Designing a nanobody against a desulfoferrodoxin domain protein

The target is a desulfoferrodoxin ferrous iron-binding domain-containing protein from Bacteroidota.

Target sequence: MKKIILPFIFLTLFALASKADPAKKVNLIYKSDTLSIEIVHPVKNANDHYIDLIIVLIDDKEFKTYKPKKQTNINAELMKIVIPKLKKGSEIVVKTRCNQFGNKNGSLDVQ

Starting nanobody, numbered sequentially along the chain: QVQLQESGGGLVQPGGSLTLSCAASGYTISDYNMGWFRQAPGKENEGVAAITPGGGKTTYADSVKGRFTISRDNAKDTVYLRMNSLKPEDTAIYYCASARFDIRDKSDVDYWGQGTQVTVSS

Predicted starting complex, target first:
């Protein structure tokens, strides 16, 4: 008679991580006083699965918050922001959140 | 002052039900992921359930799937945990948690509640 020894599963640290879908990449370009933001986030339906929070920080200070209600298209959230006269060496950080859990940041030092 | 206040804990027999509530004050929960964690005696704090700001996505620990339901009422700044088919293993202090970005990692939680005891015993 054999006995199956069930491995004692290492308990449930981060059991809530069963499904998250952060952006894959946050690409930033600053040119001509314009910040272009590309949040690469492939989804099947841009109306119900999207990036629902975008926070732009300049030199660690919150500059602007965006709360999209749908994604630009099924591949990405896309936006352009006019930010005049950023100095060389300023740091831009963009923090993003998916409405189905998951977060991804991007950063850029202004040239 | 930001505060999360849990209520609804208590003593219940195995197979029984409880609903926990978590009322937020000092801020609005509508932009936050909300969740429940628990700590049993002699064990580490573990995630139980989480819900996205809009309520459109929930996740559960495997040990509670099908028995527990998280929900939220953003108009009342309140989060709920409905617990059915309770087992002795569910005995713990239950904590409400709030995180703007990632609720699944307890190190990223922005606000914690005070905790409420749930005891499942004959």
């Amino acid at each position: 008679m054999k006995k199956i020894i069930l491995p004692f599963i290492f308990l449930t640290l981060f059991a809530l991580a069963s499904k998250a879908d952060p952006a894959k990449k946050v690409n930033l370009i600053y040119k001509s006083d314009t910040l272009s933001i590309e949040i690469v986030h492939p989804v099947k339906n841009a109306n119900d699965h999207y990036i629902d929070l975008i926070i732009v920080l300049i030199d660690d200070k919150e500059f602007k918050t965006y709360k999209p209600k749908k994604q630009t298209n099924i591949n990405a959230e896309l936006m352009k922001i006019v930010i005049p006269k950023l100095k060389k060496g300023s740091e831009i950080v963009v923090k993003t959140r998916c409405n189905q859990f998951g977060n991804k940041n991007g950063s850029l030092d202004v040239q | 002052q930001v505060q999360l206040q849990e209520s609804g804990g208590g003593l219940v027999q195995p197979g029984g039900s409880l609903t926990l509530s978590c009322a937020a004050s000092g801020y609005t929960i509508s932009d936050y992921n909300m969740g429940w964690f628990r700590q049993a005696p002699g064990k580490e704090n573990e995630g139980v359930a989480a819900i996205t700001p809009g309520g459109g996505k929930t996740t559960y620990a495997d040990s509670v799937k099908g028995r527990f339901t998280i929900s939220r009422d953003n108009a009342k700044d309140t989060v709920y945990l409905r617990m059915n088919s309770l087992k002795p293993e569910d005995t713990a202090i239950y904590y409400c948690a709030s995180a703007r970005f990632d609720i699944r990692d307890k190190s990223d939680v922005d606000y914690w509640g005070q905790g409420t005891q749930v005891t499942v015993s004959s």

Every structure and binding outcome here is a computer prediction, not a measurement.

What happens when the binder's asparagine 33 goes to valine and isoleucine 103 to methionine?

The pair is predicted to be neutral, so the starting design remains the baseline. Val33 rests against the target's Phe101, as the asparagine does. The binder shifts, and Met103 loses the isoleucine's contact with that ring at no apparent net cost.

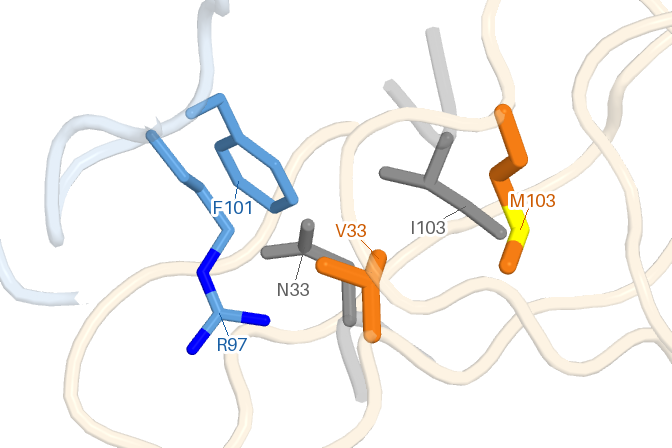
Asparagine 33 to valine and isoleucine 103 to methionine near target Arg97 and Phe101, with old side chains gray, new ones orange and target residues blue. In every panel, a dashed line is a polar contact in that particular model; only those that persist from model to model count as bonds in the text.

How does lysine 57 to arginine fare with isoleucine 103 to proline?

This candidate matches the baseline in silico. Arg57 adds hydrogen bonds to the target's Gln100 and Lys19 backbone, while Pro103 still meets target Phe101. The binder moves, however, and its Arg100 loses a salt bridge to target Glu62, possibly offsetting the gain.

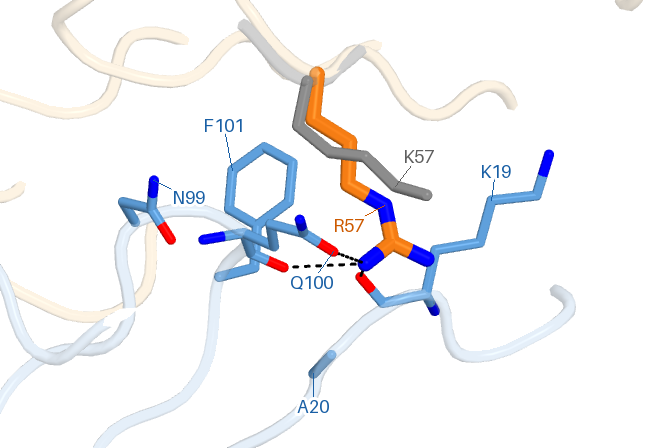
Lysine 57 to arginine, with target Lys19, Gln100 and Phe101.

What if lysine 57 to arginine comes with arginine 104 to lysine?

Again the prediction is neutral. Arg57 makes the same hydrogen bonds, but Lys104 only grazes the target loop where Arg104 leans on Leu16. Extra hydrogen bonds need not improve a design overall.

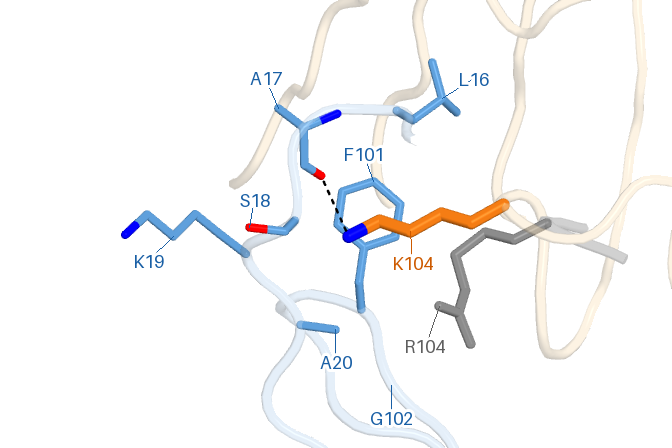
Arginine 104 to lysine, beside target Leu16 through Ala20.

What comes of arginine 100 to proline plus isoleucine 103 to leucine?

The candidate underperforms badly in silico and cannot be placed reliably on the target. In the baseline, Arg100 pairs with target Glu62 and forms a backbone hydrogen bond to target Arg97. Proline lacks an amide hydrogen and restricts the backbone, so it may distort the binder's CDR3 loop, though the leucine could contribute.

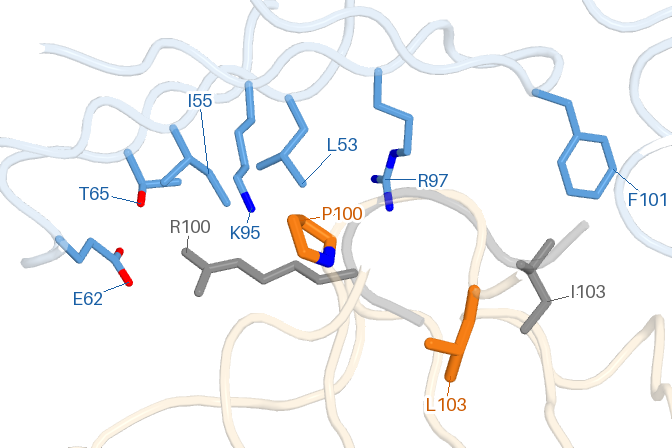
Arginine 100 to proline and isoleucine 103 to leucine, with target Glu62, Arg97 and Phe101.

How about isoleucine 51 to leucine with threonine 52 to serine?

Together they are predicted to be deleterious. Position 51 hardly reaches the target in either form. Thr52 lies against target Gln100 and Phe101, whereas serine keeps only Phe101, suggesting that threonine's methyl group helps fill this spot.

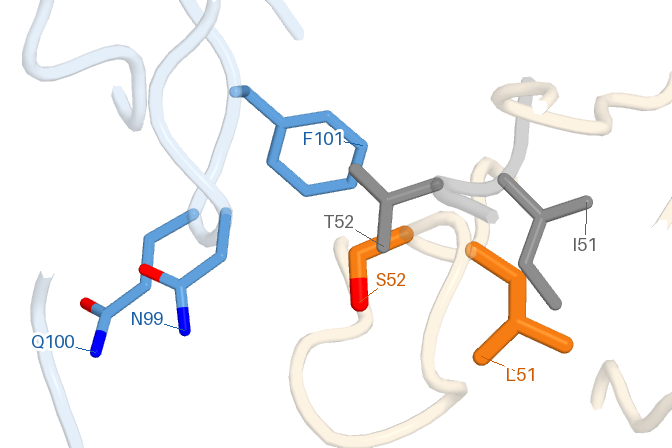
Isoleucine 51 to leucine and threonine 52 to serine, near target Asn99, Gln100 and Phe101.

What do threonine 52 to glutamate and arginine 104 to asparagine do?

They are predicted to be strongly deleterious, and no dependable binding arrangement emerges. Glutamate may be putting a charge where threonine fits against target Gln100 and Phe101, but there are no trustworthy new contacts to confirm this.

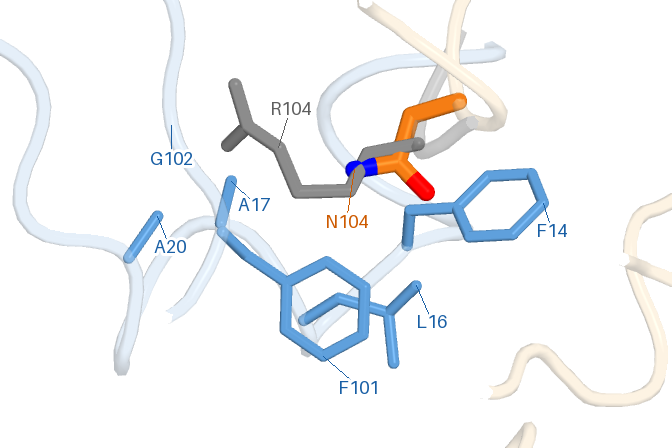
Arginine 104 to asparagine, with target Phe14, Leu16 and Phe101.

Where do lysine 57 to threonine and aspartate 105 to leucine leave the design?

About level with the baseline in silico. The shorter Thr57 gives up target Gln100 but stays on Phe101, and neither residue at 105 engages the target steadily. A positive charge at 57 seems optional.

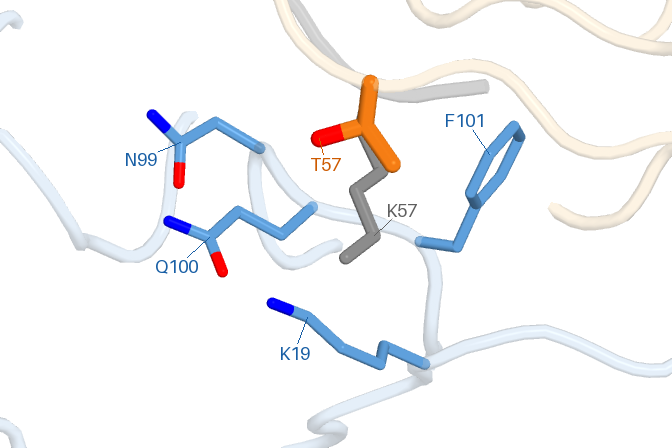
Lysine 57 to threonine, near target Gln100 and Phe101.

What is the effect of aspartate 102 to serine with arginine 104 to isoleucine?

The predicted effect is neutral. Ser102 largely lets go of target Asn103, and as the binder shifts, Ile104 trades target Leu16 for Phe14 and Ala17. This hydrophobic target loop appears to offer several resting places.

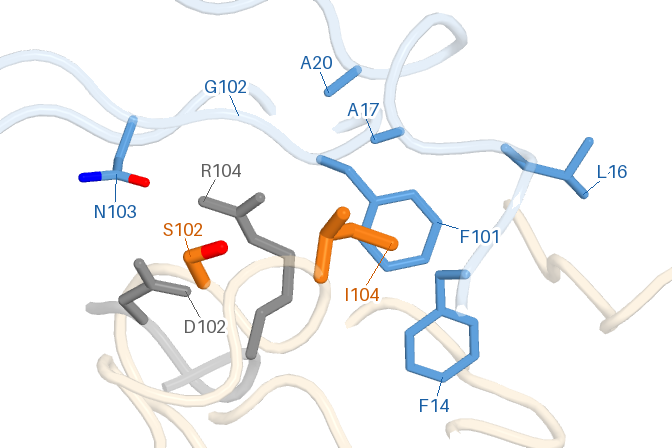
Aspartate 102 to serine and arginine 104 to isoleucine, with target Phe14, Ala17 and Asn103.

And the binder's phenylalanine 101 to serine, with arginine 104 to leucine?

This pair underperforms in silico. The binder's Phe101 covers a patch on the target's strands made of Leu53, Ile55, Lys95, Thr96, Arg97 and Asn103. Serine merely brushes Arg97 and Asn103, and the binder moves. Leu104 keeps target Leu16 and adds target Phe101, so the missing ring is the likelier cause.

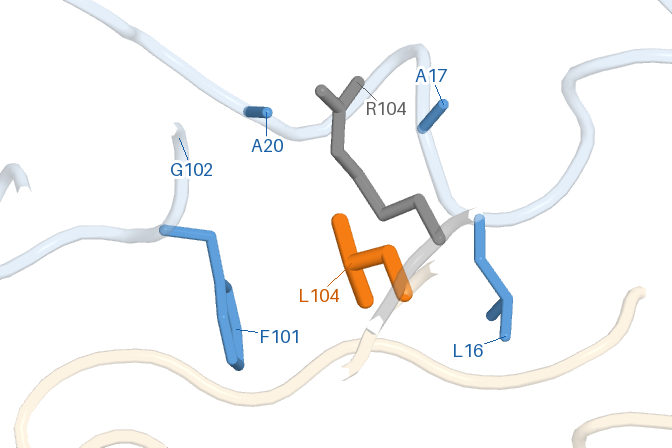
Arginine 104 to leucine, beside target Leu16 and Phe101.

What follows from glycine 56 to asparagine and aspartate 105 to asparagine?

The candidate outperforms the baseline in silico, and both mutations carry forward. Gly56 has no lasting target contact, but with the binder repositioned, Asn56 hydrogen-bonds to the backbone of target Asn99. Position 105 still has no steady partner, so the new bond is a plausible explanation, although neither mutation is tested alone.

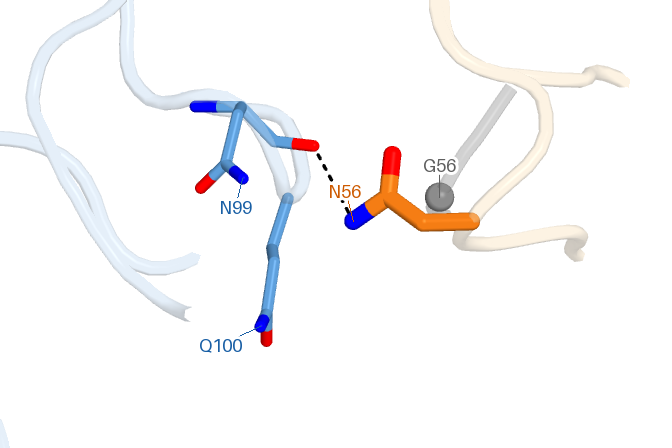
Glycine 56 to asparagine, with target Asn99 and Gln100.

How does this baseline respond to threonine 52 to isoleucine and arginine 100 to tyrosine?

The result underperforms by a wide margin in silico. Ile52 contacts target Asn99 in place of Gln100, while Tyr100 gains target Ile55 but cannot form the Glu62 salt bridge. The binder shifts, bringing its Thr59 onto target Leu16, but Asn56 loses its hydrogen bond and binder Phe101 leaves target Asn103. The bulkier substitutions may be displacing their neighbors.

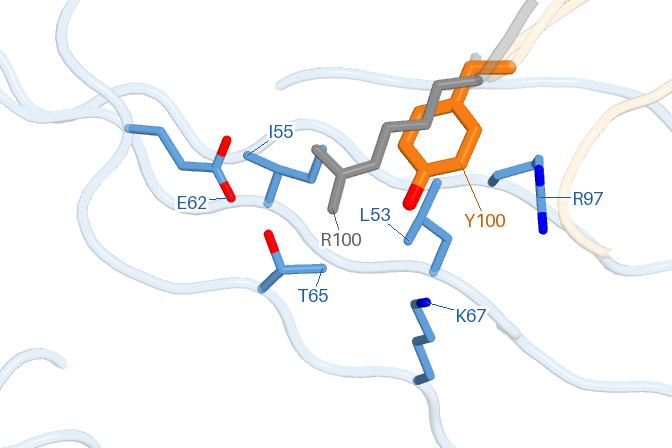
Arginine 100 to tyrosine, near target Leu53, Ile55, Glu62 and Arg97.

What about proline 53 to alanine with lysine 106 to proline?

The pair is predicted to be beneficial and joins the baseline. Position 53 only skims target Arg97 before and after. Unlike the lysine, Pro106 settles against target Leu13, Phe14 and Ala15 as the pose adjusts, and binder Arg104 gains a hydrogen bond to target Ser18. Proline's rigid, nonpolar ring may suit this greasy stretch.

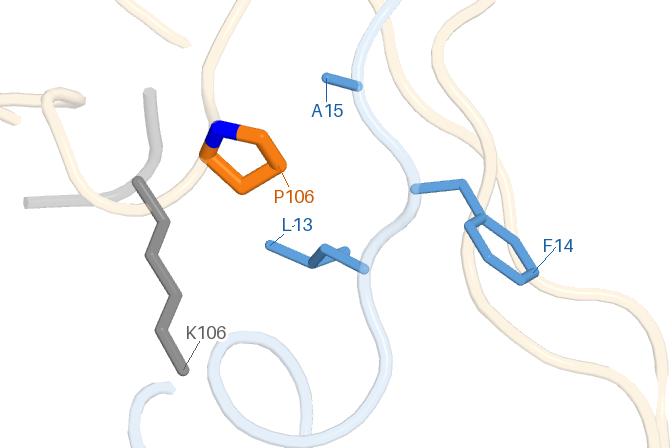
Lysine 106 to proline near target Leu13, Phe14 and Ala15, with the old binder overlaid on the new pose.

What happens with aspartate 31 to tyrosine and asparagine 33 to lysine?

The prediction is severely deleterious, with no convincing placement of the binder. Tyrosine cannot reproduce Asp31's salt bridge to target Lys67, and Lys33 would bring positive charge near target Arg97 and Phe101. Either could be responsible.

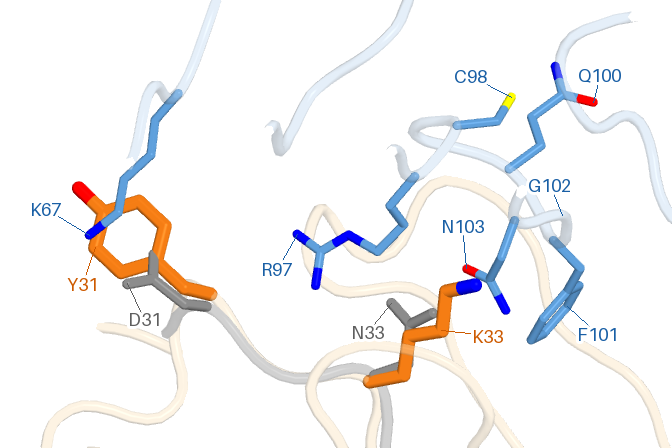
Aspartate 31 to tyrosine and asparagine 33 to lysine, with target Lys67, Arg97 and Phe101.

How do the binder's phenylalanine 101 to arginine and aspartate 102 to phenylalanine compare with the baseline?

They underperform heavily in silico, leaving the pose uncertain. Arginine probably fits poorly on a patch that combines hydrophobic residues with the target's positive Lys95 and Arg97. A ring at 102, where the aspartate now scarcely reaches target Asn103, apparently does not compensate.

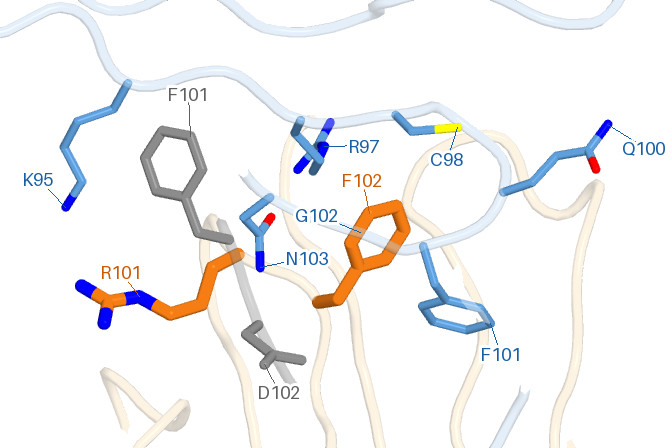
Phenylalanine 101 to arginine and aspartate 102 to phenylalanine, overlaid on the earlier pose near target Lys95, Arg97 and Asn103.

What does asparagine 33 to isoleucine do alongside aspartate 110 to glutamate?

This candidate outperforms in silico and becomes the baseline. Ile33 keeps the contact with target Phe101 and also reaches Arg97, although binder Ile103 comes off that ring. Position 110 has no stable contact either way. Isoleucine may span a gap that the shorter valine does not, but the two appear in different backgrounds with different companion mutations.

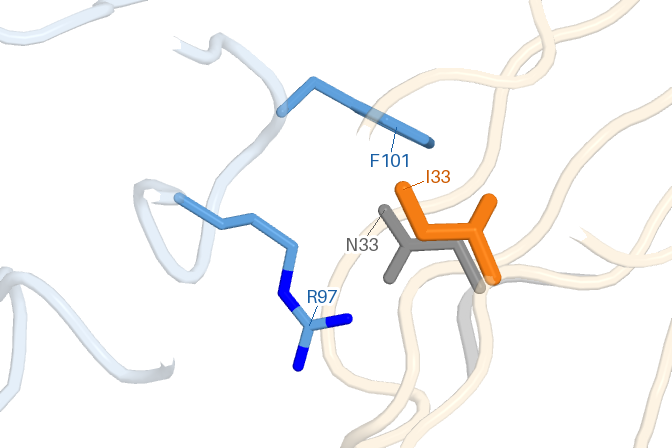
Asparagine 33 to isoleucine, beside target Arg97 and Phe101.

What if threonine 59 goes to asparagine and the binder's phenylalanine 101 to tryptophan?

The change is predicted to be neutral and is not kept. Trp101 covers the same strand patch and adds a backbone hydrogen bond to target Asn103, while binder Arg100 loses target Ile55. Asn59 swaps target Leu16 for Ser18 and stays on target Phe101. The patch seems to accept a larger aromatic ring.

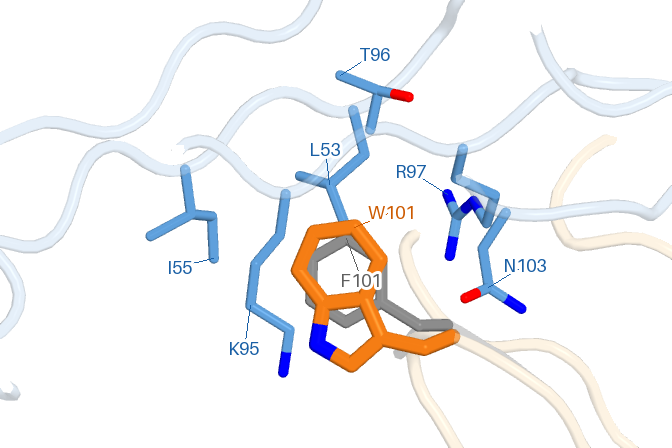
Phenylalanine 101 to tryptophan, with target Leu53, Ile55, Arg97 and Asn103.

How does arginine 100 to lysine fare with arginine 104 to leucine?

It performs about the same in silico, so the baseline stands. In a shifted pose, Lys100 retains target Leu53 and the backbone bond to Arg97 but loses Ile55 and the Glu62 salt bridge. Leu104 keeps target Leu16 and adds Phe14. Either the salt bridge is dispensable or the added packing makes up for it.

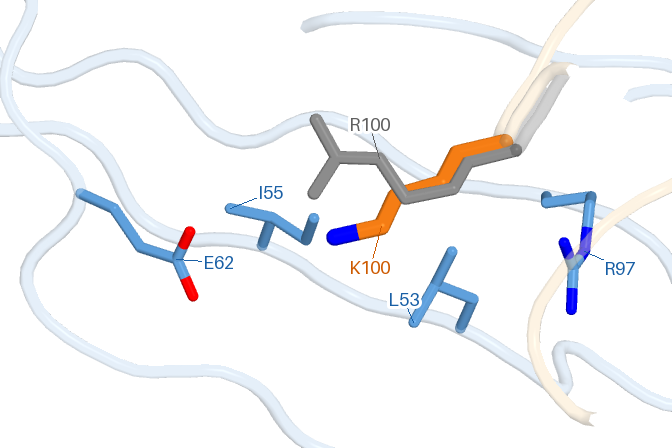
Arginine 100 to lysine, near target Leu53, Ile55, Glu62 and Arg97.

Which design comes out best?

It combines asparagine 33 to isoleucine, proline 53 to alanine, glycine 56 to asparagine, aspartate 105 to asparagine, lysine 106 to proline and aspartate 110 to glutamate. It far outperforms the starting nanobody in silico, with a confidently predicted interface.

Its sequence: QVQLQESGGGLVQPGGSLTLSCAASGYTISDYIMGWFRQAPGKENEGVAAITAGGNKTTYADSVKGRFTISRDNAKDTVYLRMNSLKPEDTAIYYCASARFDIRNPSDVEYWGQGTQVTVSS

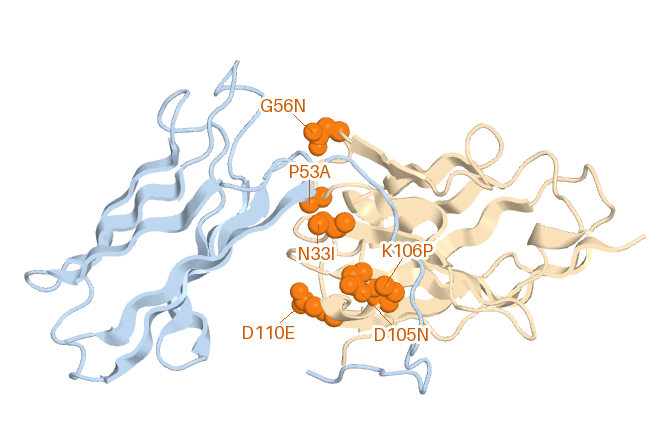
The final complex, with the target pale blue, the binder pale orange and side chains that differ from the start as orange spheres.

What does this target want from a binder?

The predictions favor an interface built around two rings. The binder supplies one at position 101, phenylalanine or tryptophan, lying across the target's Leu53, Ile55 and neighboring strand residues. The target supplies its own Phe101, surrounded by the binder's Ile33, Ala50, Thr52, Lys57 and Thr59.

Around these, they favor Asp31 facing target Lys67, and arginine or lysine at 100 with a backbone bond to target Arg97. They also favor Asn56 bonding to the target's Asn99 backbone, and Pro106 against the hydrophobic loop, where it meets target Phe10 in the final model. Ile33, Asn56 and Pro106 each arrive with a second mutation, so their individual value is inferred. Binder positions 57, 103 and 104 tolerate some variety.

The predictions disfavor candidates that replace binder Thr52, put serine or arginine at 101, put proline or tyrosine at 100, or combine tyrosine at 31 with lysine at 33, although each of these warnings also rests on paired mutations.